# Tuning a minibinder against a bAvd-like protein

The target was a bAvd-like domain-containing protein from Gammaproteobacteria.

Target sequence: MSHDAMNHVQGRGSAPRQHLRPFEAMLTKLEELDDYTHIALTRSNYPKAERHLLTADTRQCLDKILRLTLTAWKRHHKKTTLSELDVEIEVFRHLVRKAERFQYITPKRYKVWSEHINELGRMLGGWLRSQK

Starting binder: MAARRAAALGEIEEFIEELERLIETDDLDDEEIDRFLLLIMRMKGILERNGSESDRYSFFDEIDEAIEGMSIEEQYYFLLDILKEFIRIFRRRQ

Modelled complex:
């Protein structure tokens, strides 16, 4: 979990009635996915040829997910950005499934990685529901 | 910061109990190590004032490199020792 991202969000001061819980929940789960992805990419059997291909694509997809999450947080009208975020999460899921298809990761690692992705998807669903 | 350390102590204690159970039952699985490494990364982030991602990942990389040459049983004991050291550190900081 990245303290810097959480501290930045927490420094804004909350209204007494309602807080921006969906963004904070999303960011927390994204940081967990990011950390697990580092473990999975490091400890799994990706061929060196994939370093600039599948491995790089996977890390770049996470970076884009973070950028979209922060963009949605800052925008007044969030619907388009959250829709793009939903698509990018599915792209990430596809990249992980590809690693499983190519047997770069074990079935158990695929299951755990997928659950982290599922948790992120659930946070996005909650964020969408918290919209008007 | 003190509240996060108190919660972390409880979680570390739970993981130590689980790790000891796995060792005792000889239920040693390389992918279970991922769970303990993830906890260790989180604990490192709590110790650092800014919780730098670079520091967490560098710490993980050092541990992963160190355990690569160990038997799975040695890896479990190594991780157990790290968790116990985190307990000592968190308890000493007041």
């Amino acid at each position: 979990m990245s303290h810097d991202a959480m501290n930045h969000v927490q420094g804004r001061g909350s209204a007494p009635r309602q807080h921006l819980r969906p963004f904070e929940a999303m960011l927390t789960k994204l940081e967990e996915l990011d950390d697990y992805t580092h473990i999975a990419l490091t400890r799994s059997n990706y061929p060196k040829a994939e370093r600039h291909l599948l491995t790089a694509d996977t890390r770049q997809c996470l970076d884009k997910i973070l950028r979209l999450t922060l963009t949605a947080w800052k925008r007044h009208h969030k619907k388009t950005t959250l829709s793009e975020l939903d698509v990018e999460i599915e792209v990430f899921r596809h990249l992980v499934r590809k690693a499983e298809r190519f047997q770069y990761i074990t079935p158990k690692r695929y299951k755990v990685w997928s659950e982290h992705i599922n948790e992120l998807g659930r946070m996005l669903g909650g964020w969408l529901r918290s919209q008007k | 910061m003190a509240a996060r350390r108190a919660a972390a102590l409880g979680e570390i204690e739970e993981f130590i109990e689980e790790l000891e159970r796995l060792i005792e039952t000889d239920d040693l699985d390389d992918e279970e190590i991922d769970r303990f490494l993830l906890l260790i990364m989180r604990m490192k982030g709590i110790l650092e004032r800014n919780g730098s991602e670079s520091d967490r990942y560098s710490f993980f990389d050092e541990i992963d490199e160190a355990i690569e040459g160990m038997s799975i049983e040695e890896q479990y004991y190594f991780l157990l020792d790290i968790l116990k050291e985190f307990i000592r550190i968190f308890r000493r900081r007041q």

All structures here were computed, and effects on binding were inferred from those models rather than measured.

## Helix 3 and the surrounding positions

Round 1 tried R56->K/F60->I, which was predicted to impair binding severely. In the starting design, binder R56 formed a salt bridge with target D35, while F60 lay against target H38, I39, T42 and R43. The variant had no reliable pose. Lysine keeps the charge but is shorter, and isoleucine lacks the broad aromatic face, so either could have been responsible.

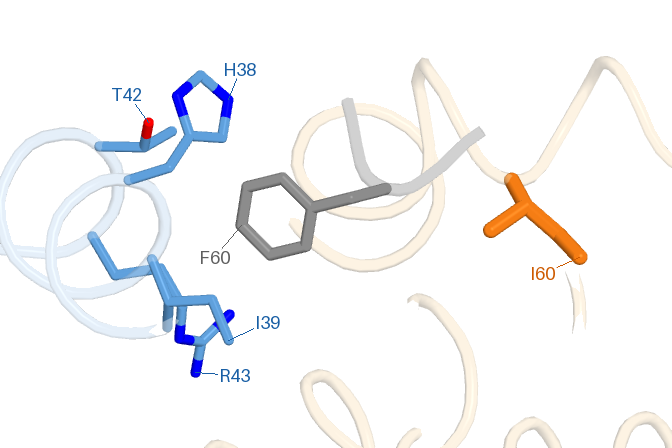
F60->I, laid onto the earlier pose beside target H38, I39, T42 and R43, with the old side chain gray, the new one orange and target residues blue. Only one of the repeated predictions is pictured each time, with dashes for its possible hydrogen bonds; the text counts only contacts that most of the models share.

In round 2, I46->L/Y57->N left predicted binding about the same, and the baseline stayed. Binder position 46, in helix 2, made no lasting contact either way. Y57 had hydrogen-bonded to the backbone of target D34 and D35 and leaned on D35 and H38, whereas asparagine kept only the H38 contact. The tyrosine's hydrogen bonds therefore seemed dispensable.

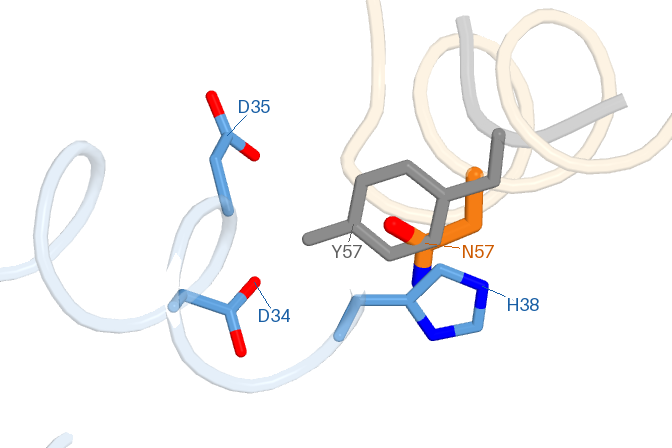
Y57->N beside target D34, D35 and H38.

E32->V/N50->G, in round 3, also made no appreciable predicted difference and was not kept. Neither binder position, in helix 2 and a loop respectively, engaged the target consistently before or after.

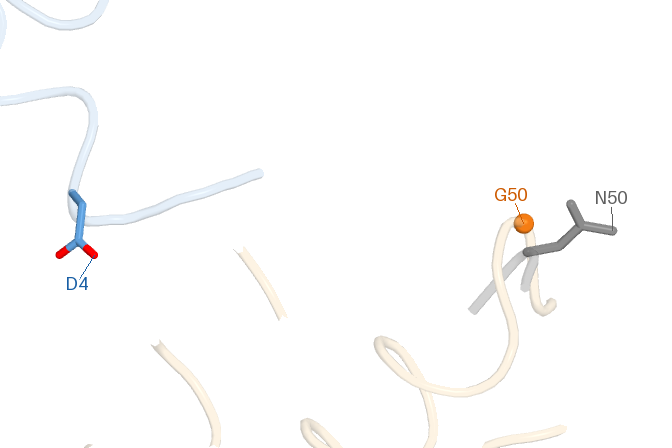
N50->G with target D4.

Round 4 introduced R4->M/I46->M, and predicted binding again held level. The binder's new methionines, in helices 1 and 2, only grazed target A5 and M1, where the old residues had no steady contact. Such glancing touches probably buried too little surface to matter, and the baseline stood.

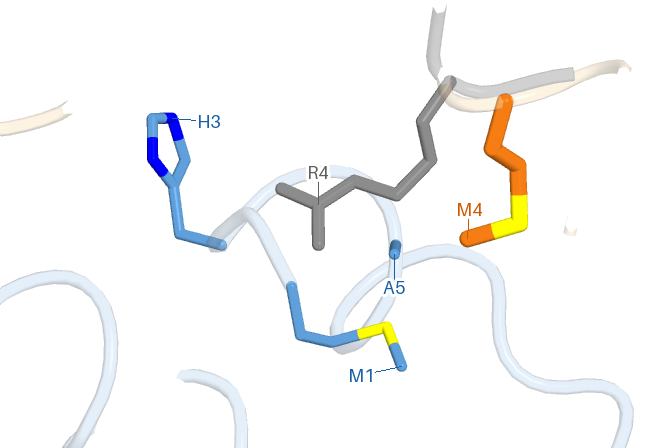
R4->M near target M1, H3 and A5.

With G51->M/F60->I in round 5, the binder was predicted to bind far more weakly. No dependable pose emerged. Binder G51 had been a loop residue without a stable contact, though replacing glycine can strain a turn. Still, F60->I had now appeared in two heavy losses, suggesting that the patch from target H38 to R43 needed the ring.

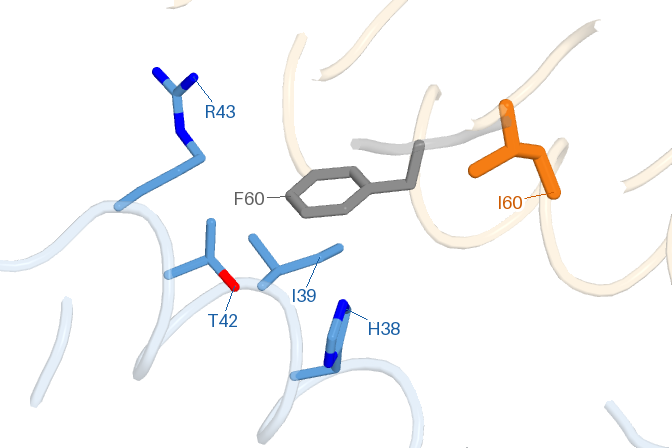
F60->I, laid onto the earlier pose beside target H38, I39, T42 and R43.

The round 6 pair, M1->S/R42->K, was predicted to improve binding and became the baseline. Neither the binder's N-terminus nor position 42 in helix 2 held a contact before or after, and binder Y57 actually lost its hydrogen bond and packing with target D35. The contacts did not explain the gain.

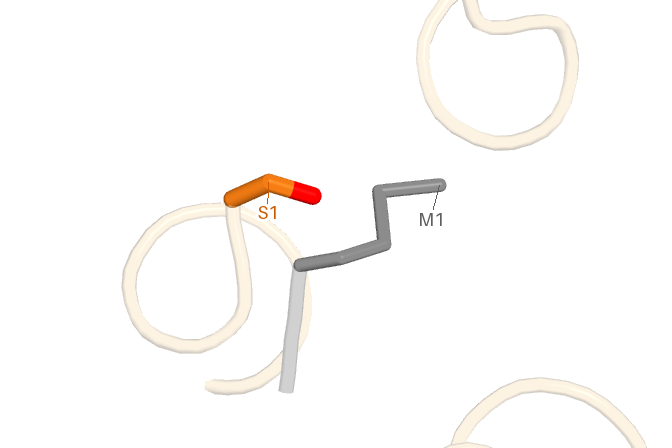
M1->S, with no target residue close enough to draw.

Round 7 combined Y57->T/F60->Q, and predicted binding fell sharply. The model could not place the binder with confidence. Both helix 3 rings were gone: Y57 from target H38 and the D34 backbone, and F60 from its usual patch. Since asparagine had been tolerated at 57, the likelier cause was polar glutamine replacing a large nonpolar surface at 60.

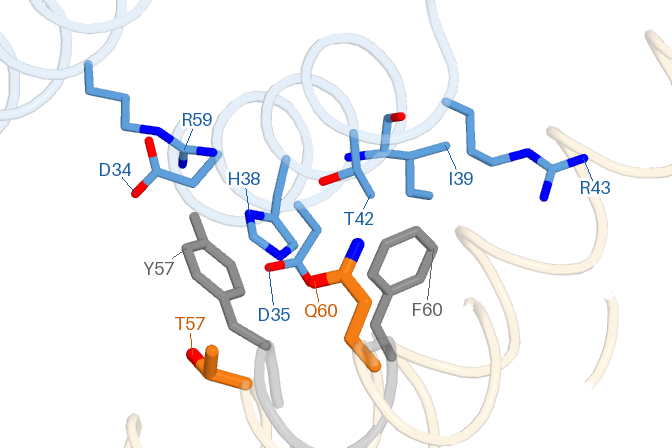
Y57->T/F60->Q, laid onto the earlier pose near target D34, D35, H38, I39, T42 and R43.

## Helix 2 and the turn into helix 3

D34->Q/L38->I, tested in round 8, was predicted to impair binding greatly. Binder D34 had rested on target I39 and formed salt bridges with R43 and R109. Glutamine hydrogen-bonded to R109 and the Y36 backbone and touched Y36, I39 and A40, but could form neither salt bridge. Isoleucine at binder 38 kept target Y36 and I39 but lost D35.

Elsewhere, binder D30 paired with target R109 and binder E31 met target Y36, while binder D61 lost its hydrogen bond to target H38. The new contacts apparently could not replace a negative charge set between two arginines, though L38->I may have contributed.

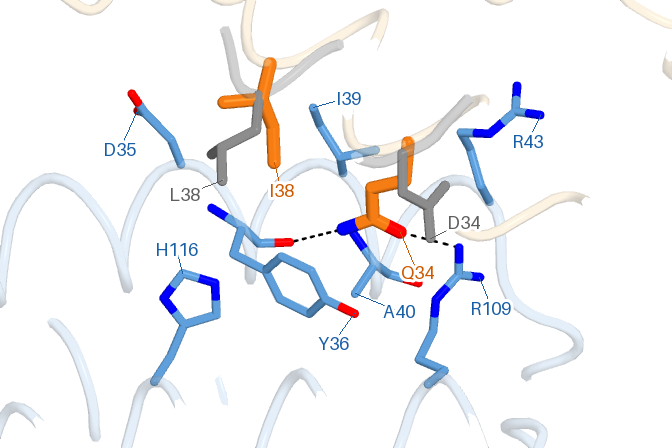
D34->Q/L38->I among target D35, Y36, I39, A40, R43 and R109.

In round 9, the R49->P/S54->E variant was predicted to bind more tightly, and both mutations joined the baseline. Neither site had a steady target contact in either form, and binder Y57 lost its bond to the backbone of target D34, though it still hydrogen-bonded to that residue. Proline might have stiffened the loop and glutamate favored the start of helix 3, but the contacts offered no explanation.

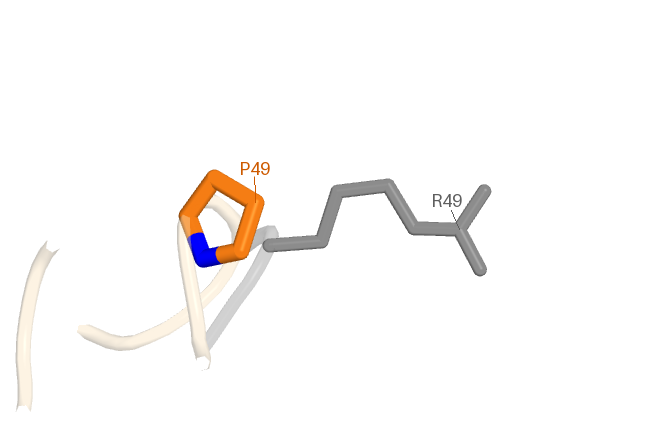
R49->P, with no target residue near enough to show.

## The face toward target H38, I39 and R43

Round 10 brought Y57->L/D61->I, which was predicted to impair binding. Leucine at binder 57 still lay against target H38 but could not hydrogen-bond to target D34. Binder D61 had hydrogen-bonded to H38, whereas isoleucine merely brushed target T42. A new salt bridge from binder D30 to target R43 did not offset this. Given round 2, losing the polar partner for the histidine was the more plausible cost.

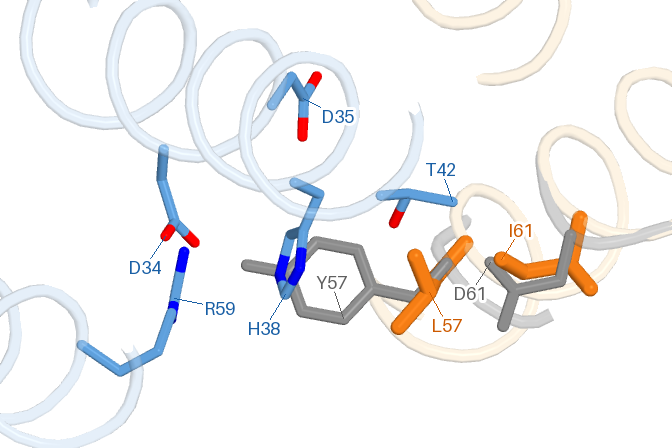
Y57->L/D61->I beside target D34, D35, H38 and T42.

For L47->R/D64->I in round 11, the prediction was much weaker binding. Binder position 47, in helix 2, had no regular target contact either way. Isoleucine at 64, in helix 3, touched target T42 and R43 but gave up the aspartate's salt bridge to R43. The binder shifted, with its D30 and I33 engaging that arginine while F60 lost touch with it. The missing charge may have let the pose slip, or R47 may have disturbed the fold.

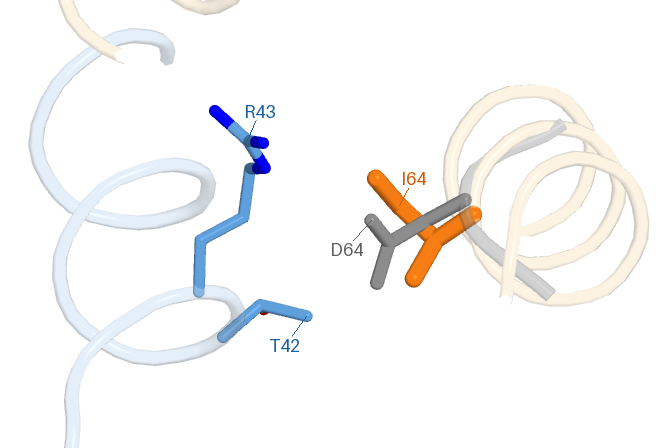
D64->I beside target T42 and R43, with the old binder laid onto the new pose.

Round 12 tested A7->E/M41->A, and this was predicted to impair binding drastically. The complex had no trustworthy arrangement. Binder A7, in helix 1, had made no steady contact, but M41 had reached from helix 2 to target D35 and I39. Trimming it to a methyl group probably left a gap beside the nonpolar I39, although an effect of E7 could not be excluded.

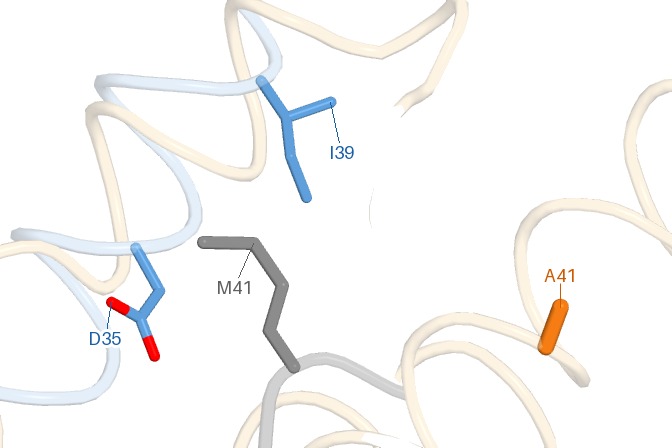
M41->A, laid onto the earlier pose beside target D35 and I39.

I63->K/D64->I followed in round 13, with far weaker predicted binding. Binder position 63 made no persistent contact, and I64 again traded the salt bridge with target R43 for packing on T42 and R43. Binder D30 picked up R43, but M41 came off target I39 and R56 came off target E31. The repeat implicated the charge at 64, though a lysine replacing a possibly buried isoleucine could also have hurt.

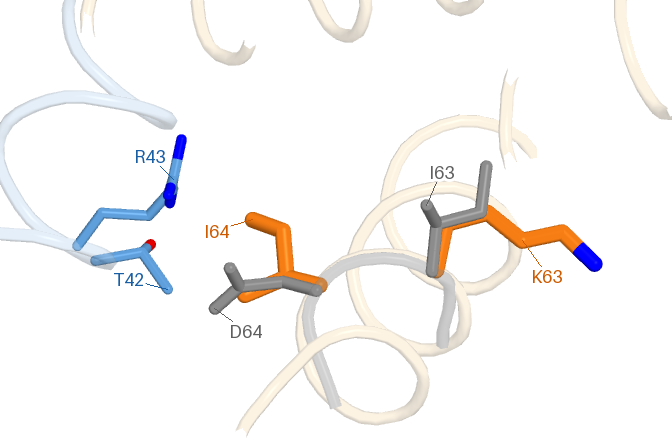
I63->K/D64->I next to target T42 and R43.

In round 14, Y57->A/I67->R was predicted to weaken binding greatly. No convincing pose was found. Alanine was probably too short to cover target H38, as tyrosine, asparagine and leucine had at binder 57. Further along helix 3, I67 had just skimmed target R43, so an arginine there may have brought two positive charges together.

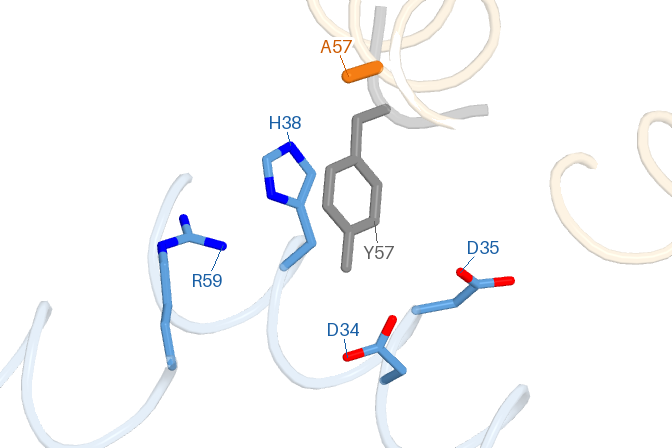
Y57->A, laid onto the earlier pose near target D34, D35, H38 and R59.

Round 15 paired I33->N with D64->Q, and the variant was predicted to bind much more weakly. Its placement was too uncertain to read new contacts. Binder I33 had only lightly touched target R43 from helix 2, while D64 had supplied a salt bridge. Glutamine is polar but neutral, so the result fitted a need for charge at 64 without isolating it.

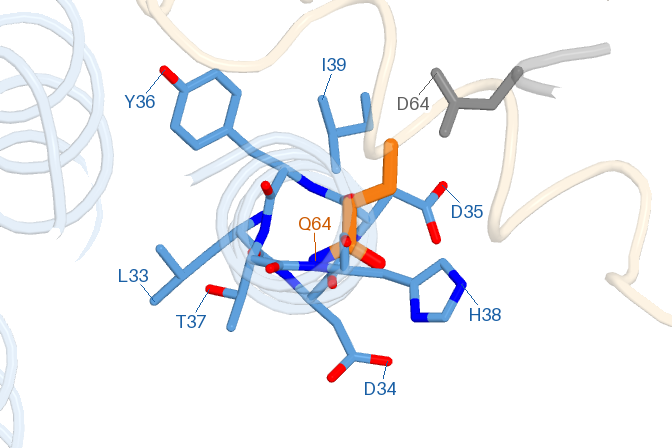
D64->Q, laid onto the earlier pose, with target residues L33 through I39 drawn.

## The charged rim

D34->W/E53->I, in round 16, was predicted to impair binding heavily. Tryptophan at binder 34 spread over target Y36, I39, A40, R43 and R109, but both salt bridges disappeared. Isoleucine at binder 53, in helix 3, removed a like-charge approach to target D34 and barely met that residue. Binder D30 and E31 paired with target R43 and R109 respectively, and E31 left target V112. As in round 8, wider contact seemed a poor substitute for the aspartate.

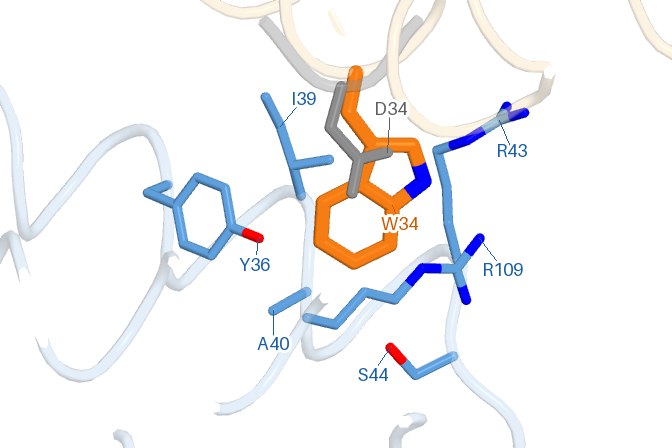
D34->W among target Y36, I39, A40, R43, S44 and R109.

Round 17 made E31->R/D64->N, for which predicted binding dropped steeply. Binder E31 had rested on target V112, whereas arginine lay against target K108, a like charge. Asparagine at binder 64 still touched and hydrogen-bonded to target R43, but without a salt bridge. Binder Y57 regained a bond to target D35, and R56 lost its packing on target E31. Both mutations removed negative charge facing basic residues, so either could have been costly.

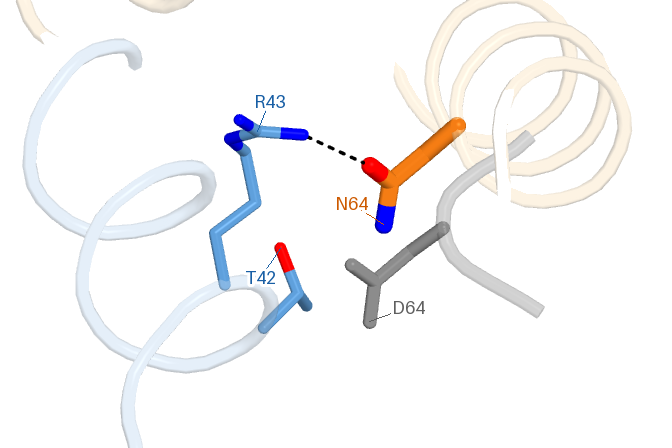
D64->N beside target T42 and R43.

In round 18, L37->I/R56->S was predicted to bind far more weakly than the baseline. The model settled on no credible pose. Binder L37 had lain against target R43, and R56 had bridged target E31 and D35. Serine has neither the reach nor the charge for that role, while beta-branched isoleucine may have suited helix 2 less well.

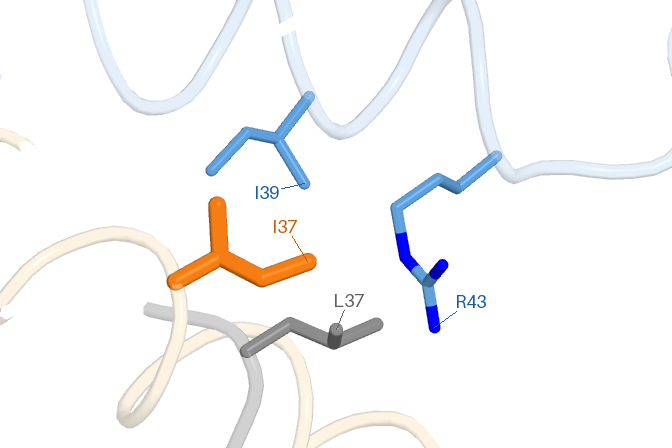
L37->I, laid onto the earlier pose beside target I39 and R43.

## What the target favors

The best design was the round 9 baseline, carrying M1->S/R42->K/R49->P/S54->E. It had a confidently modelled interface and was predicted to bind far more tightly than the start, although none of its mutations made a steady target contact.

Best design: SAARRAAALGEIEEFIEELERLIETDDLDDEEIDRFLLLIMKMKGILEPNGSEEDRYSFFDEIDEAIEGMSIEEQYYFLLDILKEFIRIFRRRQ

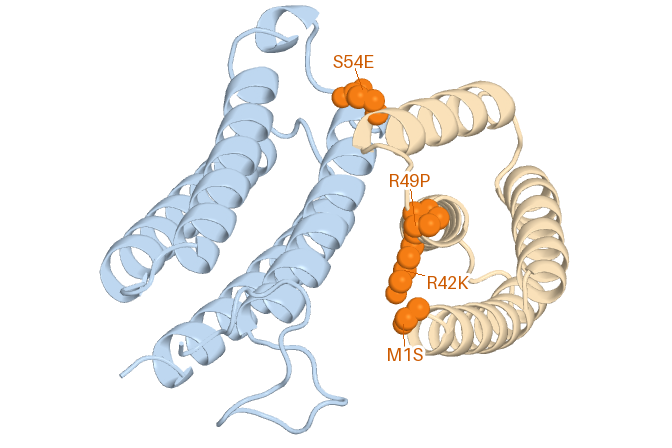
The final complex, with the target pale blue, the binder pale orange and side chains that differ from the start as orange spheres.

Because mutations came in pairs, the role of any one position remained an inference. The predictions favored a nonpolar center over target I39 and its neighbors: an aromatic ring at binder 60, a long side chain at 41, and leucines at 37 and 38.

Around that center, they favored complementary charges. Binder D34 paired with target R43 and R109, and binder D64 with R43; every variant that neutralized either was predicted to bind much more weakly. Binder R56 met acidic target E31 and D35, and the untested D29 paired with target K108. Target H38 appeared to suit a hydrogen-bonding partner at binder 61 and, at 57, a side chain able to reach it, not necessarily aromatic.

The predictions argued against trading those salt bridges for bulk or neutral hydrogen bonds, shrinking the central side chains, or adding positive charge at binder 31 or 67, near target K108 and R43. They favored keeping this face intact and exploring positions outside it.